Q: Which surface of the target does this binder cover?

A: The target is the quinol monooxygenase YgiN from Actinomycetes. The binder, a nanobody, lies across a helical patch and the neighbouring strand near the end of the target's chain. All structures and binding effects here are computed, and none is measured.

Q: Here is the target: MNDTSGRHYLVLAEYLPEEGRTAEVLALLGELAEASRAEPGNLGYRFHRDAERPDRILIVEHYTDAAAFQAHRDSEHFRRIGAGRILPLLAERTVTAYEGPV

And here is the starting nanobody, numbered sequentially rather than by an antibody scheme: QVQLQESGGGLVQAGGSLRLSCAASGSSFIIVLMGWYRQAPGKEREFVAGIIDDGGTNYADSVKGRFTISRDNDTVYLQMNSLKPEDTAVYYCAATYLLDPPPDRIRKYWGQGTQVTVSS

The two are predicted to dock like this:
């Protein structure tokens, strides 16, 4: 009955850039998204500005499983772009992960 | 209460050197990034240098080759060599803490700043 081949790992990340840095963070997210979509375990990577709080960004990421998300966080492009360039421009970040059937 | 205390600022002639330090205290959470930022009069605060918890460093293009960031536990240092008048600014220390594992929640805290003035 349970179909483990359809399991899916959803990641929601909310970024709050430092004041005046949202456009720079969005440009860097474009670079990170392109590299992330090339990962074997990535099933989707999109980012969005909040329409009511336009200094907040929501990133929606899909992975085959938790190990694929860990591989994303260990990747050269995440360390270089995410940790090295984006994180210094953030005031806050919240990451939530969900595991469930597709 | 998280506290960040900068020291080492001052007045120096162009071509000179200064070493800034910043000690973070008041929390048992892991610091995932320590960094230096600066703000010159009439300008936006800008990133200068950062060091992440695995030792990786990153620098603004304007300071590469002249500034070196290093970290010992919860104290971060910025060695500033070949200083130029355009390096004149208030330098702020910041520390980004991991508050909620897993996956995570992070928050950045700031020091009060230390003045660096480079005379021509």
């Amino acid at each position: 009955m349970n179909d483990t081949s359809g399991r899916h790992y959803l990641v929601l990340a909310e970024y709050l850039p430092e004041e005046g840095r949202t456009a720079e963070v969005l440009a860097l997210l474009g670079e990170l998204a392109e590299a992330s979509r090339a990962e074997p375990g990535n099933l989707g990577y999109r980012f969005h500005r909040d329409a009511e709080r336009p200094d907040r960004i929501l990133i929606v990421e899909h992975y085959t499983d938790a190990a694929a998300f860990q591989a994303h966080r260990d990747s050269e492009h995440f360390r270089r772009i995410g940790a090295g360039r984006i994180l210094p421009l953030l005031a806050e970040r919240t990451v939530t992960a969900y595991e469930g059937p597709v | 209460q998280v506290q960040l205390q900068e020291s080492g600022g001052g007045l120096v002639q162009a071509g000179g050197s200064l070493r800034l330090s910043c000690a973070a205290s008041g929390s048992s959470f892991i610091i995932v990034l320590m960094g230096w930022y600066r703000q010159a009069p009439g300008k936006e605060r800008e990133f200068v240098a950062g060091i992440i918890d695995d030792g990786g460093t990153n620098y603004a293009d304007s300071v590469k080759g002249r500034f070196t960031i290093s970290r010992d536990n919860d104290t971060v240092y910025l060695q500033m060599n070949s200083l130029k008048p355009e390096d004149t600014a208030v330098y702020y220390c910041a520390a980004t803490y991991l508050l909620d594992p897993p996956p995570d929640r992070i928050r950045k805290y700031w020091g009060q700043g230390t003045q660096v003035t480079v005379s021509s």

Each candidate makes one change to the incumbent, the best nanobody so far. Does Leu33 to Ile, in CDR1, make the predicted association less stable?

A: Yes, far less stable. Leu33 rests against the target's Leu87 and Pro88, whereas the Ile variant cannot be placed on the target reliably. Ile is equally hydrophobic but branches closer to the backbone, so shape probably matters here.

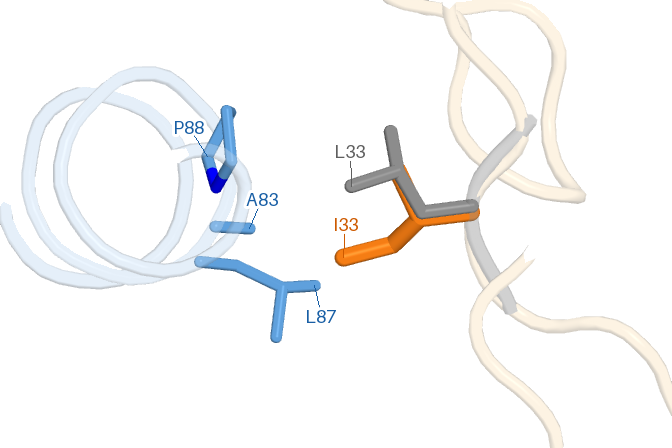
Leu33 to Ile, overlaid on the earlier pose near target Ala83, Leu87 and Pro88, with the old side chain gray, the new one orange and target residues blue. Each close-up shows one of several predicted models, with close polar atoms joined by dashes; the discussion ignores those that don't recur across predictions.

Q: Does Arg107 to Asp, in CDR3, leave predicted binding unchanged?

A: No, it falls steeply. Arg107 only grazes the target's Ala91, yet with Asp no dependable complex emerges. So slight a contact does not explain the loss, though a negative charge may be unwelcome near the target's Glu92.

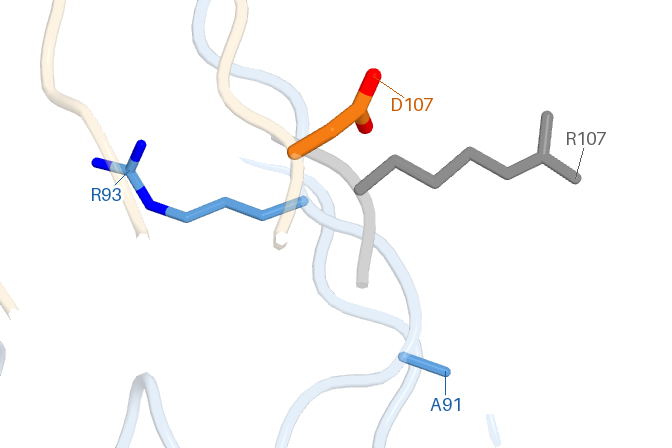
Arg107 to Asp, with target Ala91 and Arg93.

Q: Is the Asp104 to Leu candidate, also in CDR3, expected to be a stronger binder than the incumbent or a weaker one?

A: A much weaker one. Asp104 forms a salt bridge with the target's Arg93, lies against its Val95 and shares a backbone hydrogen bond with that valine. With Leu, the binding arrangement becomes uncertain. A hydrocarbon side chain cannot pair with arginine's charge, which is a likely cause.

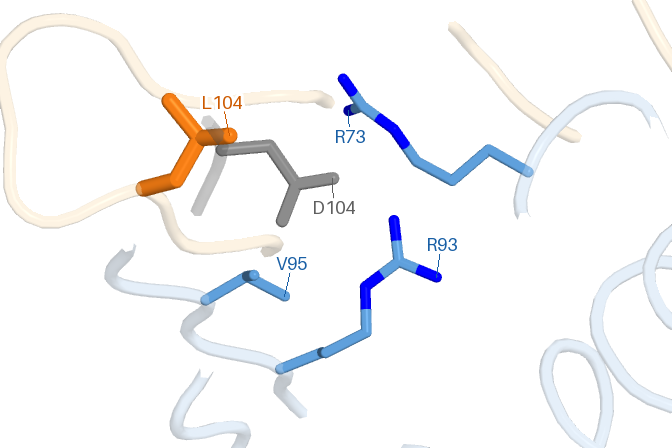
Asp104 to Leu, overlaid on the earlier pose near target Arg73, Arg93 and Val95.

Q: Does Pro103 to Thr, one position earlier, gain or lose predicted affinity?

A: It gains affinity, and this candidate becomes the incumbent. Pro103 leans on the target's Val95 and Thr96. Thr103 instead makes a backbone hydrogen bond with Val95, while the binder's Asp104 gives up its own. The binder's Lys108 also settles against target Glu18. Unlike proline, threonine has a backbone NH and more freedom to turn, which may help the loop meet the strand.

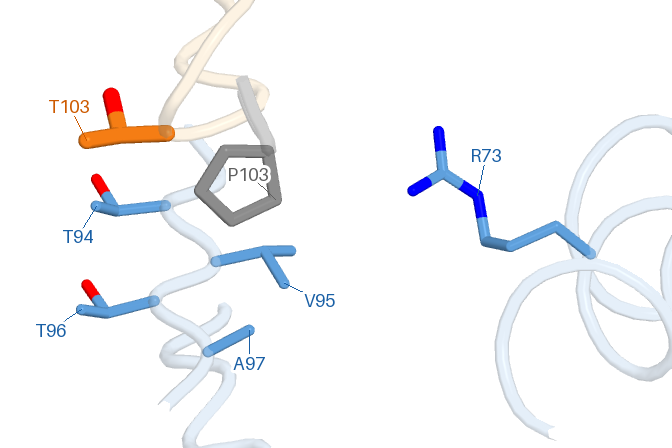
Pro103 to Thr, with target Arg73, Thr94, Val95, Thr96 and Ala97.

Q: With Thr103 in place, does Leu33 to Phe destabilize the modelled association?

A: Yes, severely. Leucine's fit against the target's Leu87 and Pro88 gives way to an unresolved placement. Both a differently branched residue and a larger aromatic one fare badly, suggesting a snug space that suits leucine's outline.

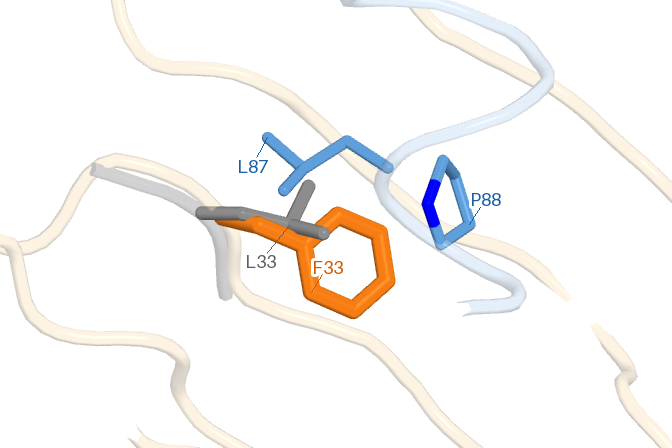
Leu33 to Phe, with target Leu87 and Pro88.

Q: Is computed binding the same after Arg105 to Phe, in CDR3?

A: No, it drops sharply. Arg105 merely brushes the target's Arg93 and Thr94, but the Phe variant finds no convincing position. Those contacts leave the result unexplained; arginine might help shape the loop or keep it comfortable in water.

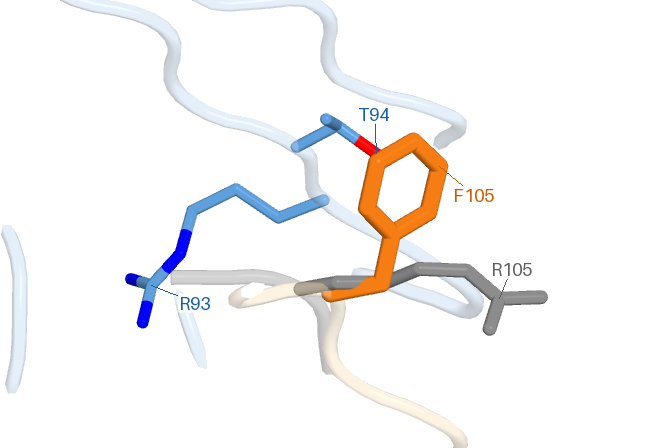
Arg105 to Phe, overlaid on the earlier pose near target Arg93 and Thr94.

Q: Which better describes Asp104 to Gly in the predictions, a stronger binder or a weaker one?

A: A weaker one. In the incumbent, Asp104 pairs with both Arg73 and Arg93 of the target and touches its Val95. Gly keeps only a hydrogen bond from its backbone to Arg93. The binder's Thr103 also loses its bond with Val95, and Lys108 its packing against target Glu18. Gly and Leu both remove the acid and both do worse, pointing to a need for negative charge.

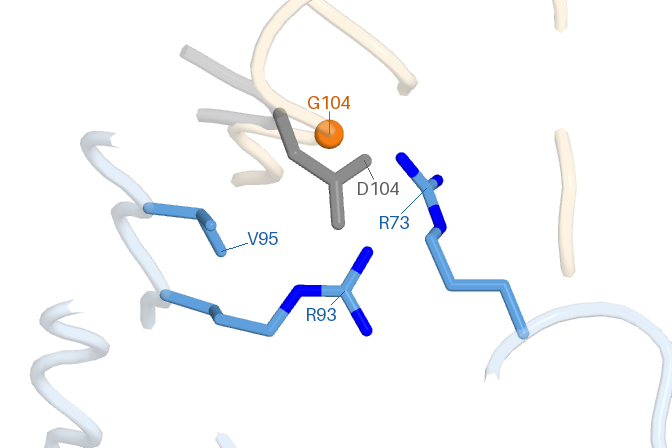
Asp104 to Gly, with target Arg73, Arg93 and Val95.

Q: Explain whether Lys108 to Glu, in CDR3, is expected to gain or lose affinity.

A: It loses a great deal. Lys108 packs and forms a salt bridge with the target's Glu18, hydrogen bonds to the backbone of its Pro88 and Leu90, and pairs backbones with its Ala91. The Glu variant has no trustworthy docked arrangement. An acid would presumably repel Glu18, and it cannot donate hydrogen bonds to backbone carbonyls as lysine does.

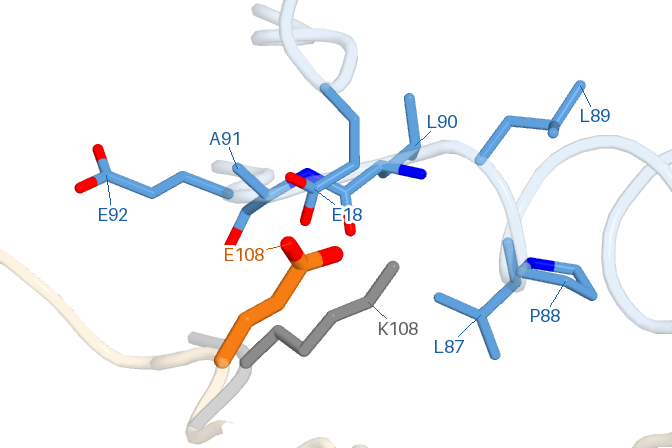
Lys108 to Glu, overlaid on the earlier pose near target Glu18 and Leu87 through Glu92.

Q: Does Arg107 to Phe make the predicted complex less stable?

A: Yes, by a wide margin. In this incumbent Arg107 reaches the target's Glu92 to form a salt bridge, while the Phe variant cannot be positioned with confidence. Since a neutral ring fares badly too, repulsion of Asp is unlikely to be the whole story at this position.

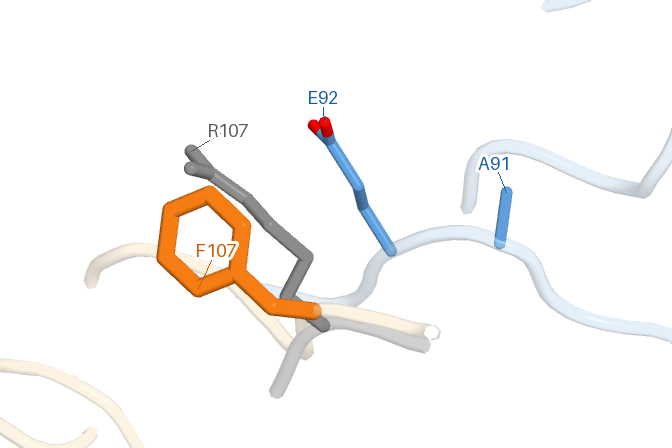
Arg107 to Phe, overlaid on the earlier pose near target Ala91 and Glu92.

Q: Does Gly56 to Leu, in CDR2, leave modelled binding unchanged?

A: No, it goes up, and Leu56 joins the incumbent. Gly56 has no lasting contact, whereas Leu reaches the target's Arg79. Arginine's hydrocarbon stem offers a surface to pack against, which plausibly explains the gain. Elsewhere, the binder's Asp104 adds a backbone hydrogen bond to target Arg93, and its Arg107 lets go of target Glu92.

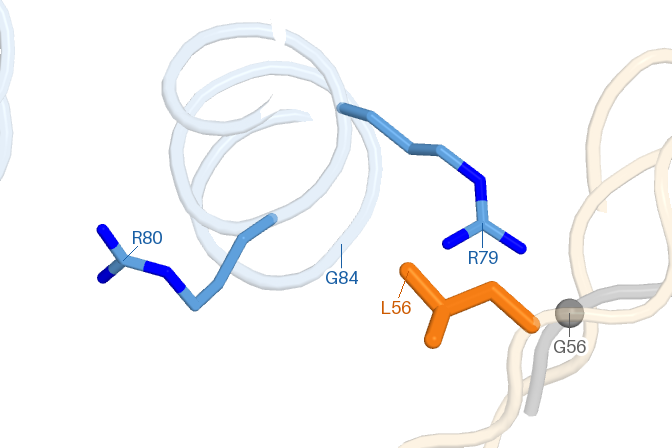
Gly56 to Leu, with target Arg79, Arg80 and Gly84.

Q: Starting from that incumbent, does Asp100 to Asn, in CDR3, give a stronger or a weaker predicted binder?

A: A far weaker one. Neither residue holds a steady contact with the target, so the effect appears indirect. The binder's Asp104 loses its salt bridge and backbone hydrogen bond to target Arg93, and the backbone bond with target Val95 shifts from Thr103 back to Asp104. The charge on Asp100 may help organize the loop.

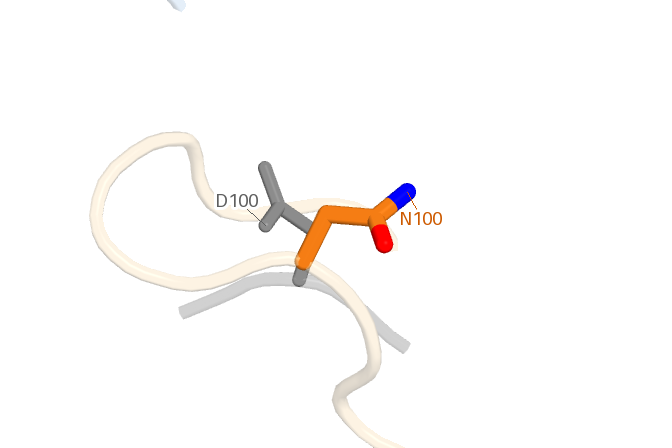
Asp100 to Asn, with no target residue close enough to be drawn.

Q: Does Arg107 to Val gain or lose computed affinity?

A: It loses heavily. Arg and Val both just skim the target's Ala91, but with Val the binder's Asp104 loses both links to target Arg93, and Lys108 no longer packs against target Glu18. This incumbent lacks the Glu92 salt bridge, so arginine may also matter for loop shape or overall charge, which would fit all three replacements.

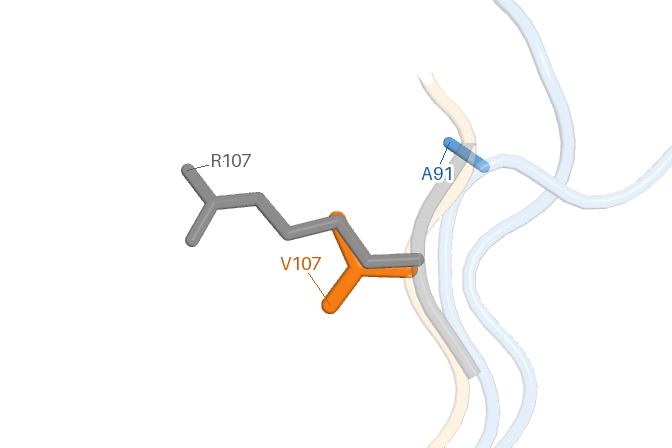
Arg107 to Val, with target Ala91.

Q: Does Asn58 to Tyr, in CDR2, make the expected association less stable?

A: Yes, much less. Asn58 sits against the target's Gly84 and hydrogen bonds to its backbone. Tyr still touches Gly84 but bonds to the backbone of target Arg79 instead. The binder's Ile52 comes away from target Ala83, its Leu56 from Arg79, and Asp104 loses its backbone bond to target Arg93, although Arg107 regains target Glu92. The large ring probably pushes CDR2 off the helix.

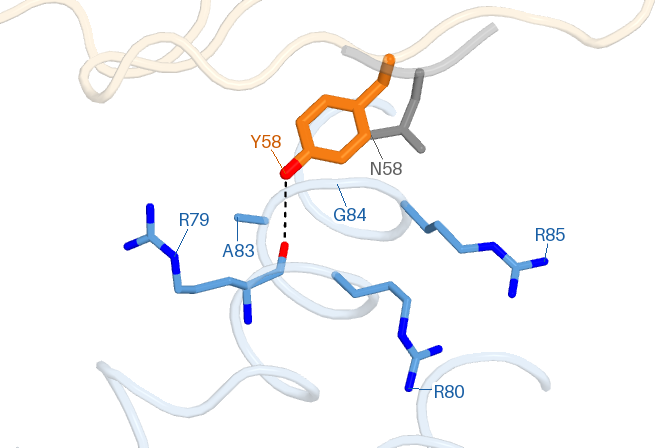
Asn58 to Tyr, with target Arg79, Arg80, Ala83, Gly84 and Arg85.

Q: Does predicted binding stay the same with Thr103 to Ile?

A: No, it goes down. Ile packs against the target's Thr94, but the backbone bond with target Val95 passes to the binder's Asp104, which loses both links to target Arg93. Lys108's packing on target Glu18 goes too. Ile also has a backbone NH, so threonine's advantage may lie partly in its smaller, polar side chain.

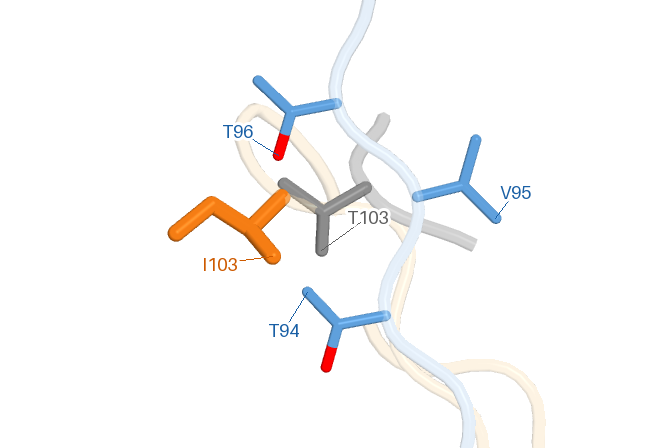
Thr103 to Ile, with target Thr94, Val95 and Thr96.

Q: Is Ile52 to Phe, in CDR2, modelled as a stronger binder or a weaker one?

A: A weaker one. Both residues contact the target's Ala83, and with Phe the binder's Trp110 gains a contact with target Glu18. However, binder Asp54 loses its salt bridge with target Arg79, Leu56 leaves that same arginine, and Asn58 stops packing on target Gly84. As with Tyr58, added bulk seems to dislodge the neighbours.

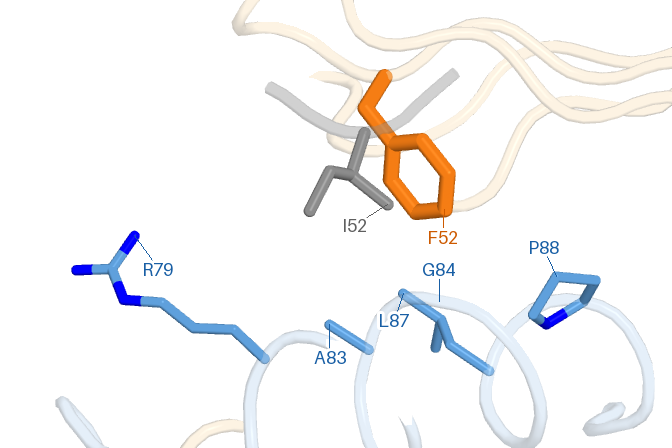
Ile52 to Phe, with target Arg79, Ala83, Gly84, Leu87 and Pro88.

Q: Explain whether Ile106 to Leu, in CDR3, gains or loses affinity in the predictions.

A: It gains, making this the new incumbent. Leu keeps isoleucine's packing on the target's Leu87 and Arg93 and its backbone pairing with Arg93, but no longer touches target Glu92. The binder's Arg107 now forms a salt bridge with Glu92, and Lys108 packs on target Ala91, while Asp104 loses its backbone bond to Arg93. Moving the branch outward may let the adjacent residues seat better.

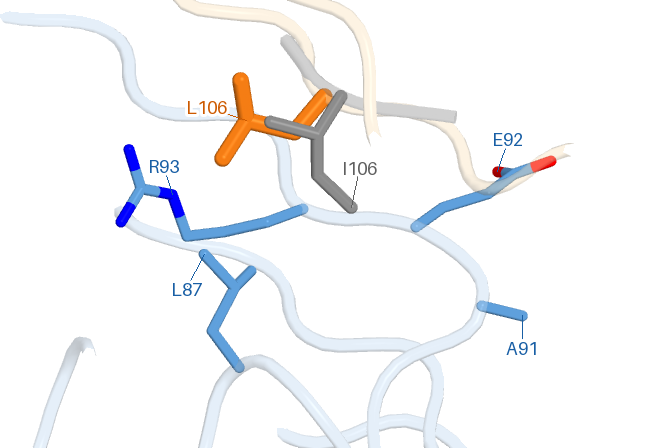
Ile106 to Leu, with target Leu87, Ala91, Glu92 and Arg93.

Q: Now that Leu106 sits beside it, does Arg105 to Phe make the computed association less stable?

A: Yes, drastically. Arg105 now lies against the target's Thr94, and Phe again leaves the complex without a reliable arrangement. The same result in two backgrounds suggests that a long, flexible, charged side chain suits this spot better than a rigid ring.

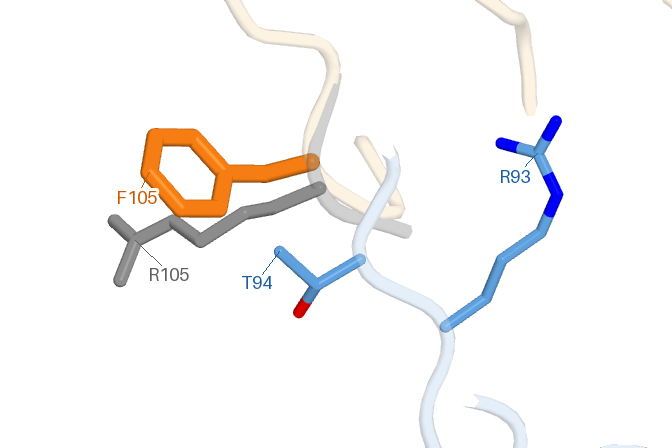
Arg105 to Phe, with target Arg93 and Thr94.

Q: Which design comes out best overall?

A: The one combining Pro103 to Thr, Gly56 to Leu and Ile106 to Leu. It is predicted to bind far better than the starting nanobody, with a confidently modelled interface.

Its sequence is: QVQLQESGGGLVQAGGSLRLSCAASGSSFIIVLMGWYRQAPGKEREFVAGIIDDGLTNYADSVKGRFTISRDNDTVYLQMNSLKPEDTAVYYCAATYLLDPPTDRLRKYWGQGTQVTVSS

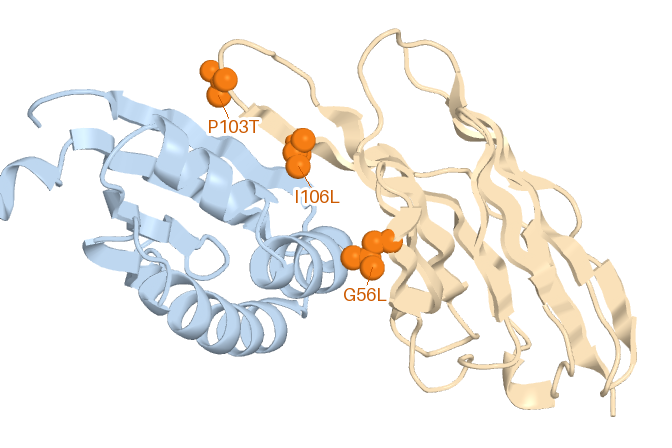
The final complex, with the target pale blue, the binder pale orange and the side chains that differ from the start as orange spheres.

Q: What does this target want from a binder?

A: Along the target's strand, the predictions favor backbone pairing supported by matched charges. Binder Asp104 meets target Arg73 and Arg93, Arg107 can meet Glu92, and Lys108 ties Glu18 to the backbone around Pro88 and Leu90. Leucine is preferred at binder position 106 and threonine at 103, although Thr103 has no steady contact in the final complex.

On the helical patch, they favor moderately sized side chains: binder Leu33 on target Leu87 and Pro88, Ile52 on Ala83, Asn58 at Gly84, and Leu56 and Asp54 at Arg79. The framework's Tyr37, Arg45 and Phe47 also contact the target, but their alternatives are untested.

The predictions argue against aromatic rings at binder positions 33, 52, 58, 105 and 107, isoleucine at 33 or 103, and removing or reversing the CDR3 charges. That includes Asp100, Arg105 and Arg107, which appear to matter even when they make little or no contact with the target.